# Substitutions in a nanobody against acetylglutamate kinase

The target was acetylglutamate kinase from Actinomycetota, an enzyme of arginine biosynthesis.

Target sequence: MIVIKYGGNALPNVDSNDPVLEAIADAFLDGEQIVLVHGGGPQIDKALEEKNLVSEKIAGYRVTDSQVFEVVQSVLSGTVLRSIVNYLIGSEVNAVGLSAADGGLIRAEKFKPVVDGKQVDIGFVGQVAEVNPMILESLITEGYLPVISPVATDADGVGFNINADLVAGAIGGALRADCVIFLTDVDGIYRNWPDETSHIDEITIDELKQIAPSFSEGMIPKVAAAINAIDSGAFAVRITNGTDLAAVLDALDDQGGTLVSA

The site was mainly helical and strongly acidic. One stretch of the target supplied Pro19, Glu22, Ala23, Asp26, Leu29 and Asp30, with Asn17 in an adjoining loop. Another supplied Leu245, Ala246, Leu249, Asp250 and Asp253. The binder was a 122-residue nanobody that met this surface with its CDR2 and CDR3 loops.

Starting nanobody: QVQLVESGGGLVQAGGSLRLSCAASGLTIKSFPLGWFRQAPGKEREFVAAISRGGNTIYADSVKGRFTISRDNSKNTQYLQMNSLKPEDTAVYYCAAARRLSRSGLLNAAYWGQGTQVTVSS

Predicted starting complex, target first:
Amino acid sequence: MIVIKYGGNALPNVDSNDPVLEAIADAFLDGEQIVLVHGGGPQIDKALEEKNLVSEKIAGYRVTDSQVFEVVQSVLSGTVLRSIVNYLIGSEVNAVGLSAADGGLIRAEKFKPVVDGKQVDIGFVGQVAEVNPMILESLITEGYLPVISPVATDADGVGFNINADLVAGAIGGALRADCVIFLTDVDGIYRNWPDETSHIDEITIDELKQIAPSFSEGMIPKVAAAINAIDSGAFAVRITNGTDLAAVLDALDDQGGTLVSA
Amino acid sequence: QVQLVESGGGLVQAGGSLRLSCAASGLTIKSFPLGWFRQAPGKEREFVAAISRGGNTIYADSVKGRFTISRDNSKNTQYLQMNSLKPEDTAVYYCAAARRLSRSGLLNAAYWGQGTQVTVSS
């Protein structure tokens, strides 16, 4: 079974073919067990702009007050989730859309990053406190494709936006996924981005951890996501280019990109 | 009763062009990803080109920019336009209807054609 982090793509609709979702649908119909976790950064940015809401970023995180969070949740669990599910249903896939809160799948806790030695309050941004994969196991066993928005709640019922890569890794870990596939905007992990000859084809988790401090700023989040997924229990991570159909097809055939093995 | 029949193969000089056709009977191609593979003597069958149900295409690096795959669902036929042919393109070319699109491995092809010979002379 595989977990796919899907993001960075144009919003699917009936009038535009999404070659990546088509490939995922075909893999599912061919017998792959798949959980899909989506992002929505560009769609959130557009919705905030349309509402004239200004959101500050601190250390790469969107500061998310209650007004911003309402937009974030509506875009992720409404606009983006529904568009993906509708596309997959139209492709004859038994897709089921959930938030990460649904069925107690993920319990969130408030995330307070440390910037210049001090914790910073960035609002309704969370991290994964606990994963209960039983709802996903049930849906997978009954032949569904779960599609998960990266919004969850804490023990008090307070909603949080969680980084979609971390949600995919946590779910992949709890399900003991054979692979968590991150569909990104690059062909994998590079030791010296953007030097194409520095592309890493395969690496163990232990080697990746040893060289992790040497990566460029653009690679750090991808490396961190891979480490988190495997440390959570996934057997492997593959990072590849989600804007390149050939790369996505290779990933679905367990090839290409950067393979990080446990 | 399903048949895929290739046509349009033959002998051509280097730099020339050929258009291969693959007509299906007993099968409606609209529901299938389609592809072309080739096999030179003493070599393994290799991927050439594929086209999704929605019309998205992929190509082997060795043919990218020279070959164009297309489909005409109304004629139940797929095509491979081969331009700027090289002696290295000499092979038997097979069309396929697959369960899913794949570049790097054997298709889980439900159906294969019998092949058509393409020979490119220097």

All structures and effects on binding described here were computed predictions, and none was measured. Residues are numbered sequentially along each chain, without an antibody numbering scheme. Each trial changed the nanobody and was compared with the parent, the best design up to that point.

## Trial 1: G54S

Gly54, in CDR2, hydrogen-bonded to target Glu22 through its backbone. With serine here, the design ranked far higher, and it became the parent. Ser54 kept the backbone bond and added its hydroxyl as a donor to Glu22, while binder Arg100 lost a bond to the backbone of target Leu252. A small hydroxyl suits a nearby carboxylate, which probably explained the gain.

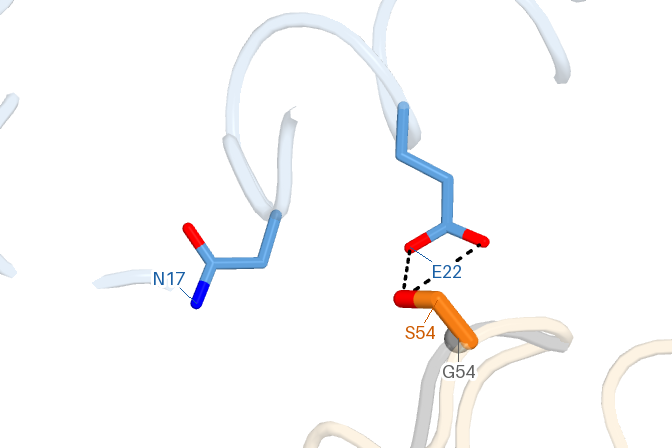
G54S beside target Asn17 and Glu22, with the old side chain in gray, the new one in orange and target residues in blue. In every panel, a dashed line is a polar contact in that particular model; the text goes by what most predictions agree on, which may be fewer bonds.

## Trial 2: R53D/S54R

In CDR2, Arg53 formed salt bridges with target Glu22 and Asp26, and both it and Ser54 hydrogen-bonded to Glu22. The paired substitution was computed to be strongly unfavorable. Asp53 made no steady contact, Arg54 took over the salt bridges, and binder Ser52 lost its bond to Glu22. Moving the positive charge along the loop apparently could not make up for a new acid and a lost hydroxyl.

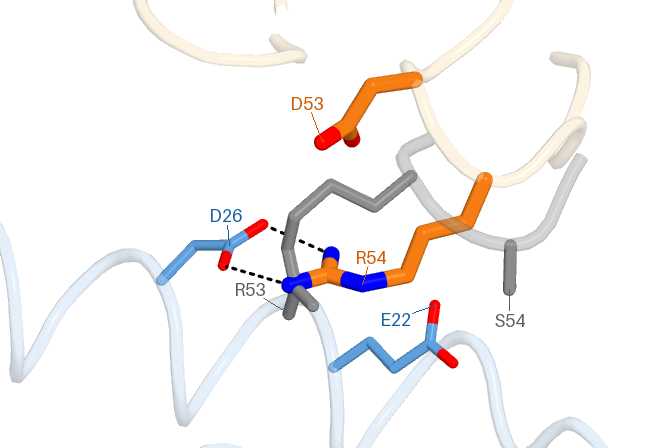
R53D/S54R with target Glu22 and Asp26.

## Trial 3: P33S/R53D

Pro33, in CDR1, only grazed target Asp26, whereas Arg53 paired with both Glu22 and Asp26. This variant ranked far below the parent, and the model could not place it reliably on the target. Repulsion between Asp53 and the acidic helix was a plausible cause, though losing the rigid proline may also have mattered.

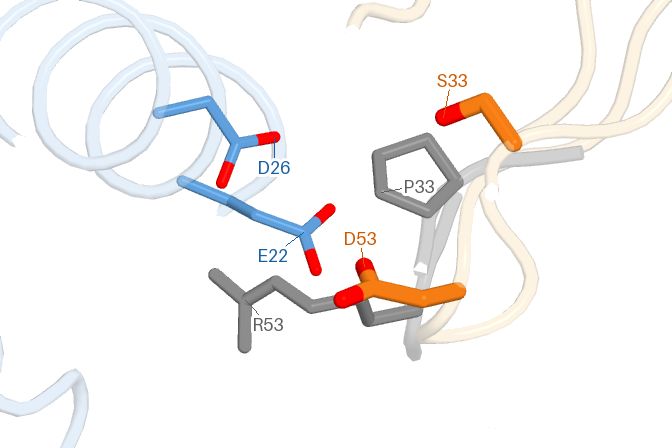
P33S/R53D with target Glu22 and Asp26.

## Trial 4: R53S/S102T

Here the salt-bridging Arg53 was replaced together with CDR3 Ser102, which hydrogen-bonded to target Asp253. The result was a much lower rank, with no dependable docked structure. Serine offers neither the charge nor the reach of arginine, but the added methyl group at position 102 could have shared the blame.

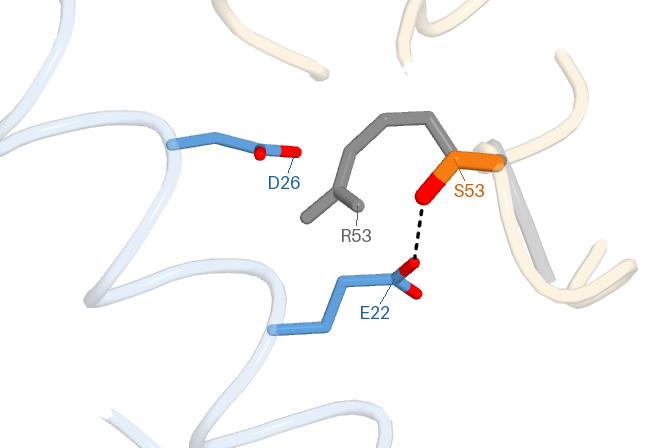
R53S, from the R53S/S102T pair, with target Glu22 and Asp26.

## Trial 5: R100F

Arg100, in CDR3, lay against target Asp26, Ala27 and Asp30 and formed a salt bridge with Asp30. Phenylalanine was computed to be highly unfavorable in this parent. Its ring still rested on Asp26 and Asp30, but the salt bridge was gone, and binder Arg99 and Ser102 lost their contacts with target Asp30 and Asp253, respectively. With the rest of CDR3 unchanged, the ring seemed to offer too little in return.

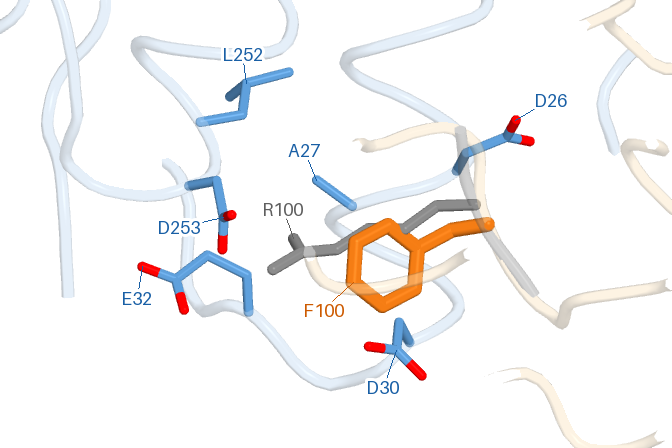
R100F among target Asp26, Ala27, Asp30, Glu32, Leu252 and Asp253.

## Trial 6: S54R/R103H

Ser54 hydrogen-bonded to target Glu22, while CDR3 Arg103 touched Ala246 and formed a salt bridge with Asp250. Changing both dropped the design far down the ranking. Arg54 kept the backbone bond to Glu22 and reached out to target Val14, Tyr87 and Ser91. His103 held Asp250 by a hydrogen bond in place of the salt bridge. The new contacts may not have repaid the loss of a hydroxyl and a charge pair, although the two substitutions could not be separated.

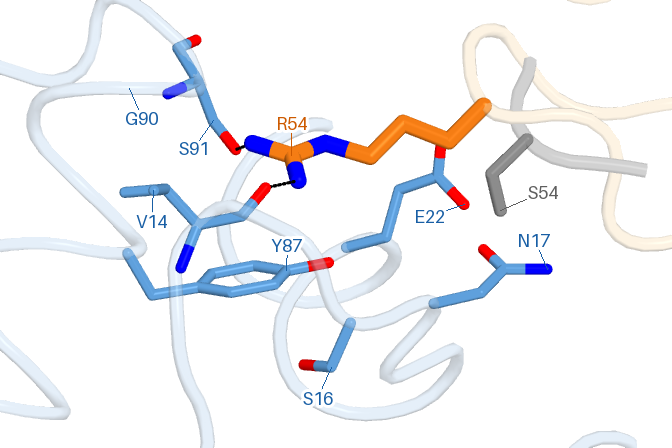
S54R, from the S54R/R103H pair, with target Val14, Asn17, Glu22, Tyr87 and Ser91.

## Trial 7: S54D

Ser54, which engaged target Glu22 through both backbone and side chain, was next changed alone. The aspartate variant ranked lower. Asp54 retained the backbone bond and found hydrogen bonds to target Asn17 and Tyr87, but its carboxylate sat close to that of Glu22. Exchanging a donor for a like charge probably outweighed the additions.

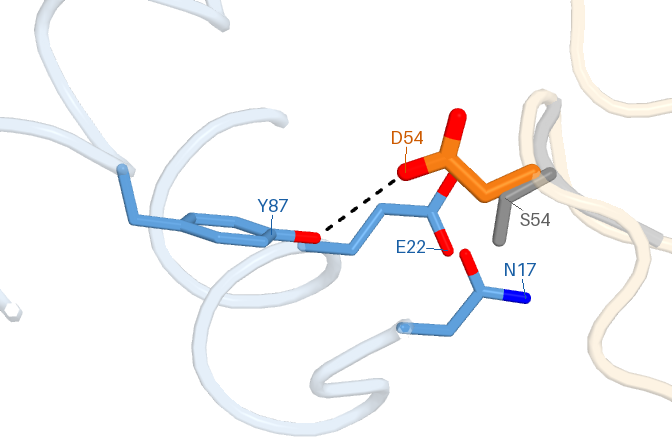
S54D with target Asn17, Glu22 and Tyr87.

## Trial 8: I58Y

Ile58, in CDR2, nestled against target Leu245 and Leu249, a hydrophobic patch amid the acids. Tyrosine was computed to be very unfavorable, and the predicted binding geometry became uncertain. The large ring may not have fitted, but there were no reliable contacts to confirm this.

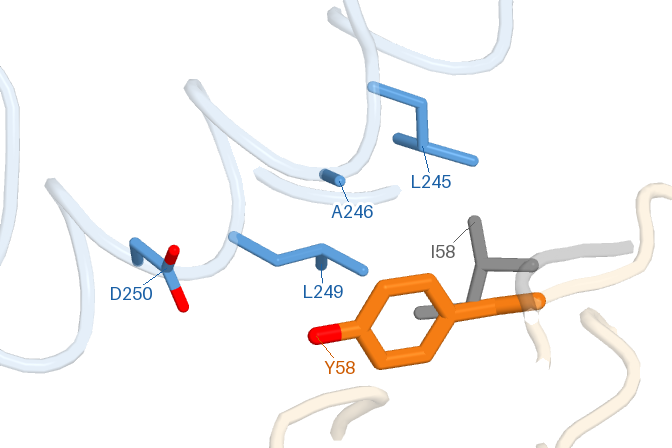
I58Y with target Leu245, Ala246, Leu249 and Asp250.

## Trial 9: S52L/R53K

CDR2 Ser52 hydrogen-bonded to target Glu22, next to the salt bridges made by Arg53. The double substitution ranked much lower and gave no trustworthy arrangement of the complex. Leucine adds bulk and has no side-chain donor, while lysine keeps the charge but lacks the broad guanidinium group. Either change could have loosened the predicted hold on Glu22.

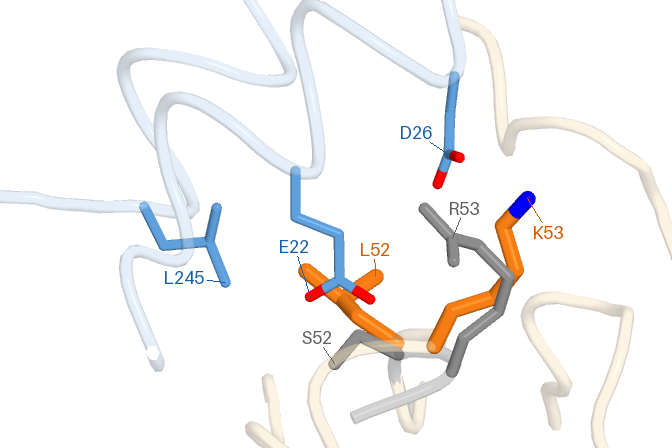
S52L/R53K laid onto the parent's pose, with target Glu22, Asp26 and Leu245.

## Trial 10: I58V

Ile58, the contact with target Leu245 and Leu249, was shortened by one carbon. Valine was computed to be favorable, and this design became the parent, carrying G54S/I58V. Val58 touched both leucines and also Ala246, while binder Arg53 gave up its backbone bond to Glu22. Taken with the tyrosine result, this suggested that a compact hydrophobic side chain settled best against the helix.

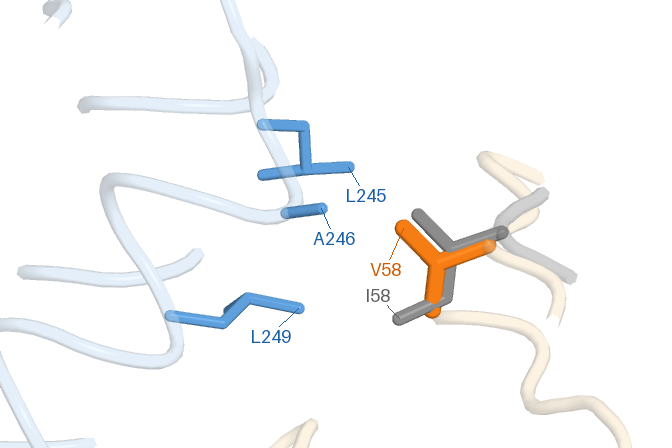
I58V with target Leu245, Ala246 and Leu249.

## Trial 11: L101F

Leu101, in CDR3, leaned on target Leu249. With phenylalanine in its place, the design ranked well below the parent, a large drop. Phe101 covered both Leu245 and Leu249 and made a backbone hydrogen bond to Asp26. Elsewhere, binder Arg103 and Ser104 gained backbone bonds to target Asp253, while Arg53 lost its salt bridge to Glu22, Arg99 left Asp30 and Ser102 left Asp253. The ring may have shifted the loop in a way that suited its existing neighbors poorly, but the contacts alone did not explain the drop.

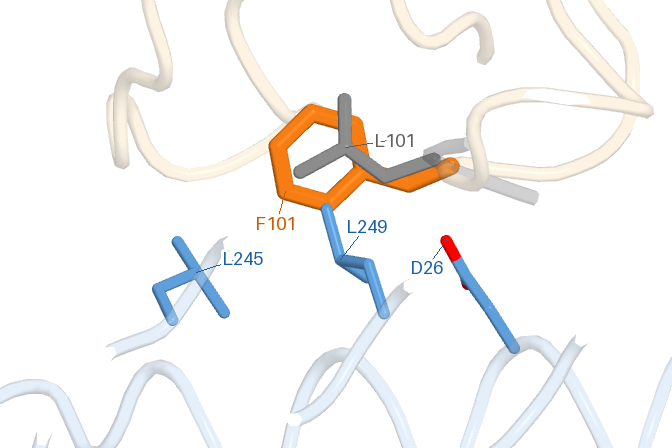
L101F with target Asp26, Leu245 and Leu249.

## Trial 12: S52R

Ser52, a hydrogen-bond donor to target Glu22, was replaced with arginine. The substitution was computed to be strongly unfavorable, and the model settled on no convincing complex. Although the charge complemented the site, arginine, like the leucine tried earlier, was probably too large for this position.

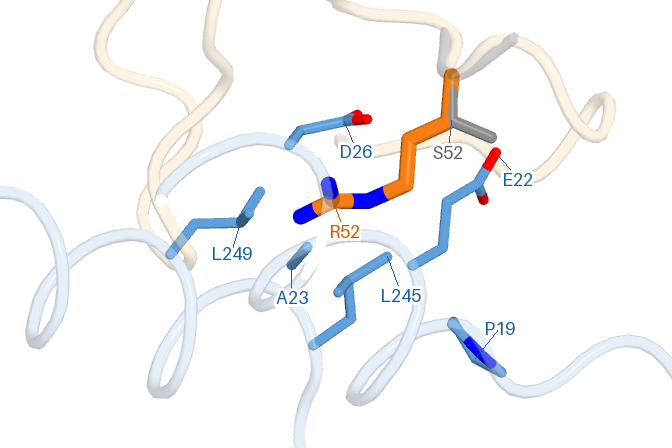
S52R laid onto the parent's pose, with target Pro19, Glu22, Ala23, Asp26, Leu245 and Leu249.

## Trial 13: R100F/S104R

In this parent, Arg100 formed salt bridges with target Asp30 and Asp253, and CDR3 Ser104 hydrogen-bonded to Asp253. The pair of substitutions ranked lower. Phe100 lay on Asp26, Leu29 and Asp30, and Arg104 supplied a salt bridge to Asp253. However, binder Val58 slipped off target Leu245 and Arg53 lost its salt bridge to Glu22. Restoring a charge in CDR3 apparently did not offset the losses across the interface.

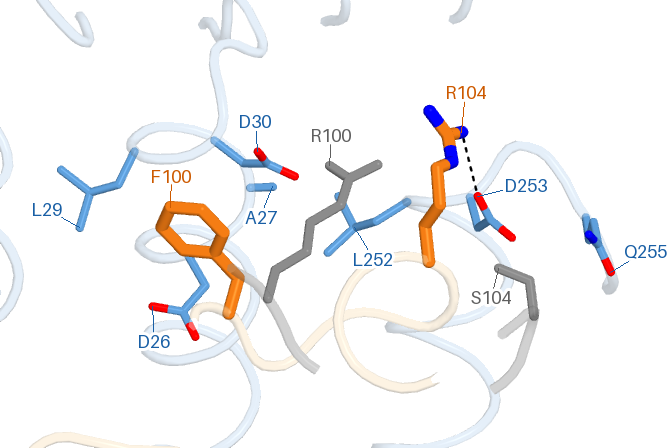
R100F/S104R with target Asp26, Ala27, Leu29, Asp30, Leu252 and Asp253.

## Trial 14: R103E

Arg103 touched target Ala246 and paired with Asp250. Reversing its charge ranked far lower. Glu103 lost both contacts and merely brushed Asp253, and binder Val58 came away from target Leu249. The neighboring aspartates probably repelled the glutamate.

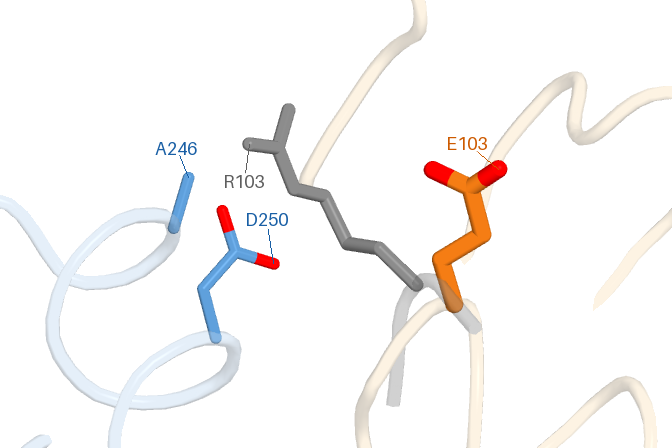
R103E with target Ala246 and Asp250.

## Trial 15: R103H

The same Arg103, with its salt bridge to target Asp250, was changed to histidine, this time alone. The computed effect was again very unfavorable. His103 made only glancing contact with Asp250 and Asp253. Being shorter and mostly uncharged, histidine seemed unable to stand in for arginine, which may also account for part of the result in trial 6.

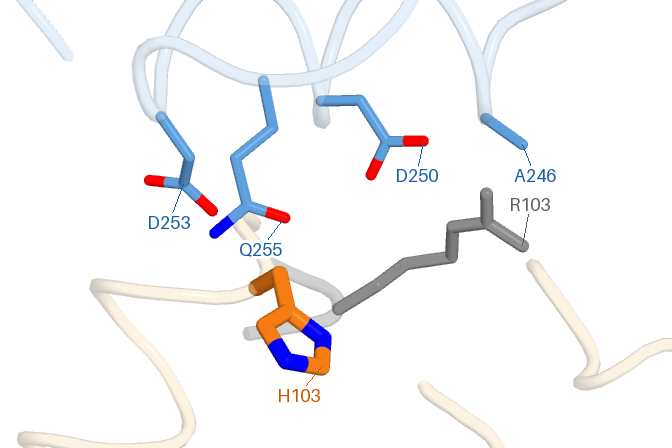
R103H with target Ala246, Asp250 and Asp253.

## Trial 16: R100F/L101F

Arg100 bridged to target Asp30 and Asp253, and Leu101 rested on Leu249. With phenylalanine at both positions, the design ranked higher and became the parent, retaining G54S/I58V. Phe100 lay across Asp26, Leu29 and Asp30. Phe101 covered Leu245 and Leu249, with a backbone bond to Asp26. Binder Arg103 gained a hydrogen bond to the backbone of target Ala246 and packed against Leu249 and Asp253. As in trial 11, binder Arg53, Arg99 and Ser102 each gave up a contact.

Each substitution had been strongly unfavorable alone, although R100F was tested on an earlier parent. The rings touched the same residues as in trials 11 and 13, so their own contacts did not explain the reversal. Together they may have shaped CDR3 so that Arg103 seated more fully.

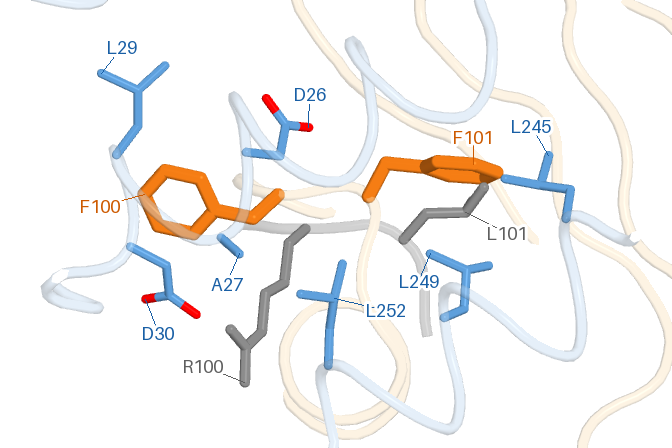
R100F/L101F with target Asp26, Ala27, Leu29, Asp30, Leu245, Leu249 and Leu252.

## Trial 17: R103K

Arg103 now bonded to the backbone of target Ala246, lay along Leu249, Asp250 and Asp253, and formed a salt bridge with Asp250. The lysine variant ranked far lower. Lys103 kept the salt bridge and, with binder Ser104, hydrogen-bonded to Asp253, but it lost Ala246 and Leu249. Charge alone was evidently insufficient, and the flat guanidinium group, with its several donors, probably mattered too.

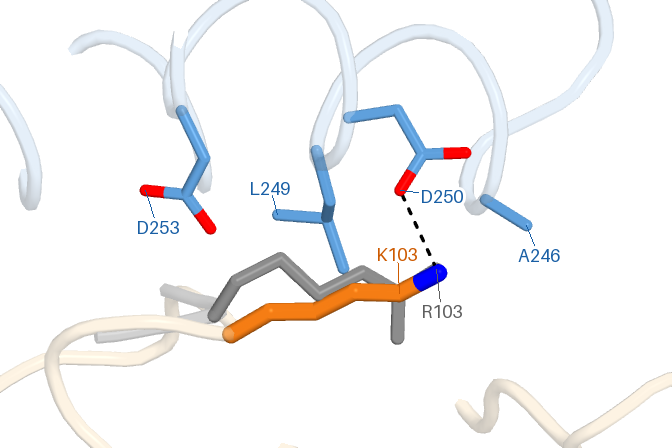
R103K with target Ala246, Leu249, Asp250 and Asp253.

## The final design and what the target favored

The best design overall came from trial 16 and carried G54S/I58V/R100F/L101F. It ranked far higher than the starting nanobody, and its interface was predicted with confidence.

Final nanobody: QVQLVESGGGLVQAGGSLRLSCAASGLTIKSFPLGWFRQAPGKEREFVAAISRSGNTVYADSVKGRFTISRDNSKNTQYLQMNSLKPEDTAVYYCAAARFFSRSGLLNAAYWGQGTQVTVSS

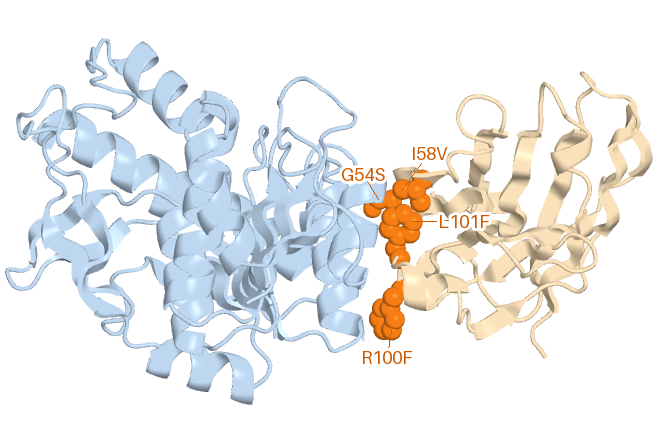
The whole final complex, with the target in pale blue, the binder in pale orange and side chains that differ from the start as orange spheres.

Around target Glu22, the predictions favored small hydrogen-bond donors in CDR2, namely Ser52 and Ser54. Binder Asn56, which was never varied, also bonded to Glu22 and Asn17. Target Asp26 and Asp250 were best met by arginines at binder positions 53 and 103. The evidence was firmer for Arg103, because Arg53 was only ever changed alongside another residue.

On the hydrophobic patch of target Leu245, Ala246 and Leu249, the predictions favored a compact valine at binder position 58 and phenylalanine at 101. That ring helped only when paired with Phe100, which reached target Leu29.

The predictions argued against acidic side chains facing the target's carboxylates, bulky residues at binder positions 52 and 58, either CDR3 phenylalanine without the other, and even lysine in place of Arg103. Although the site was acidic, no variant that introduced an arginine ranked higher, so positive charge appeared useful only where the side chain also fitted.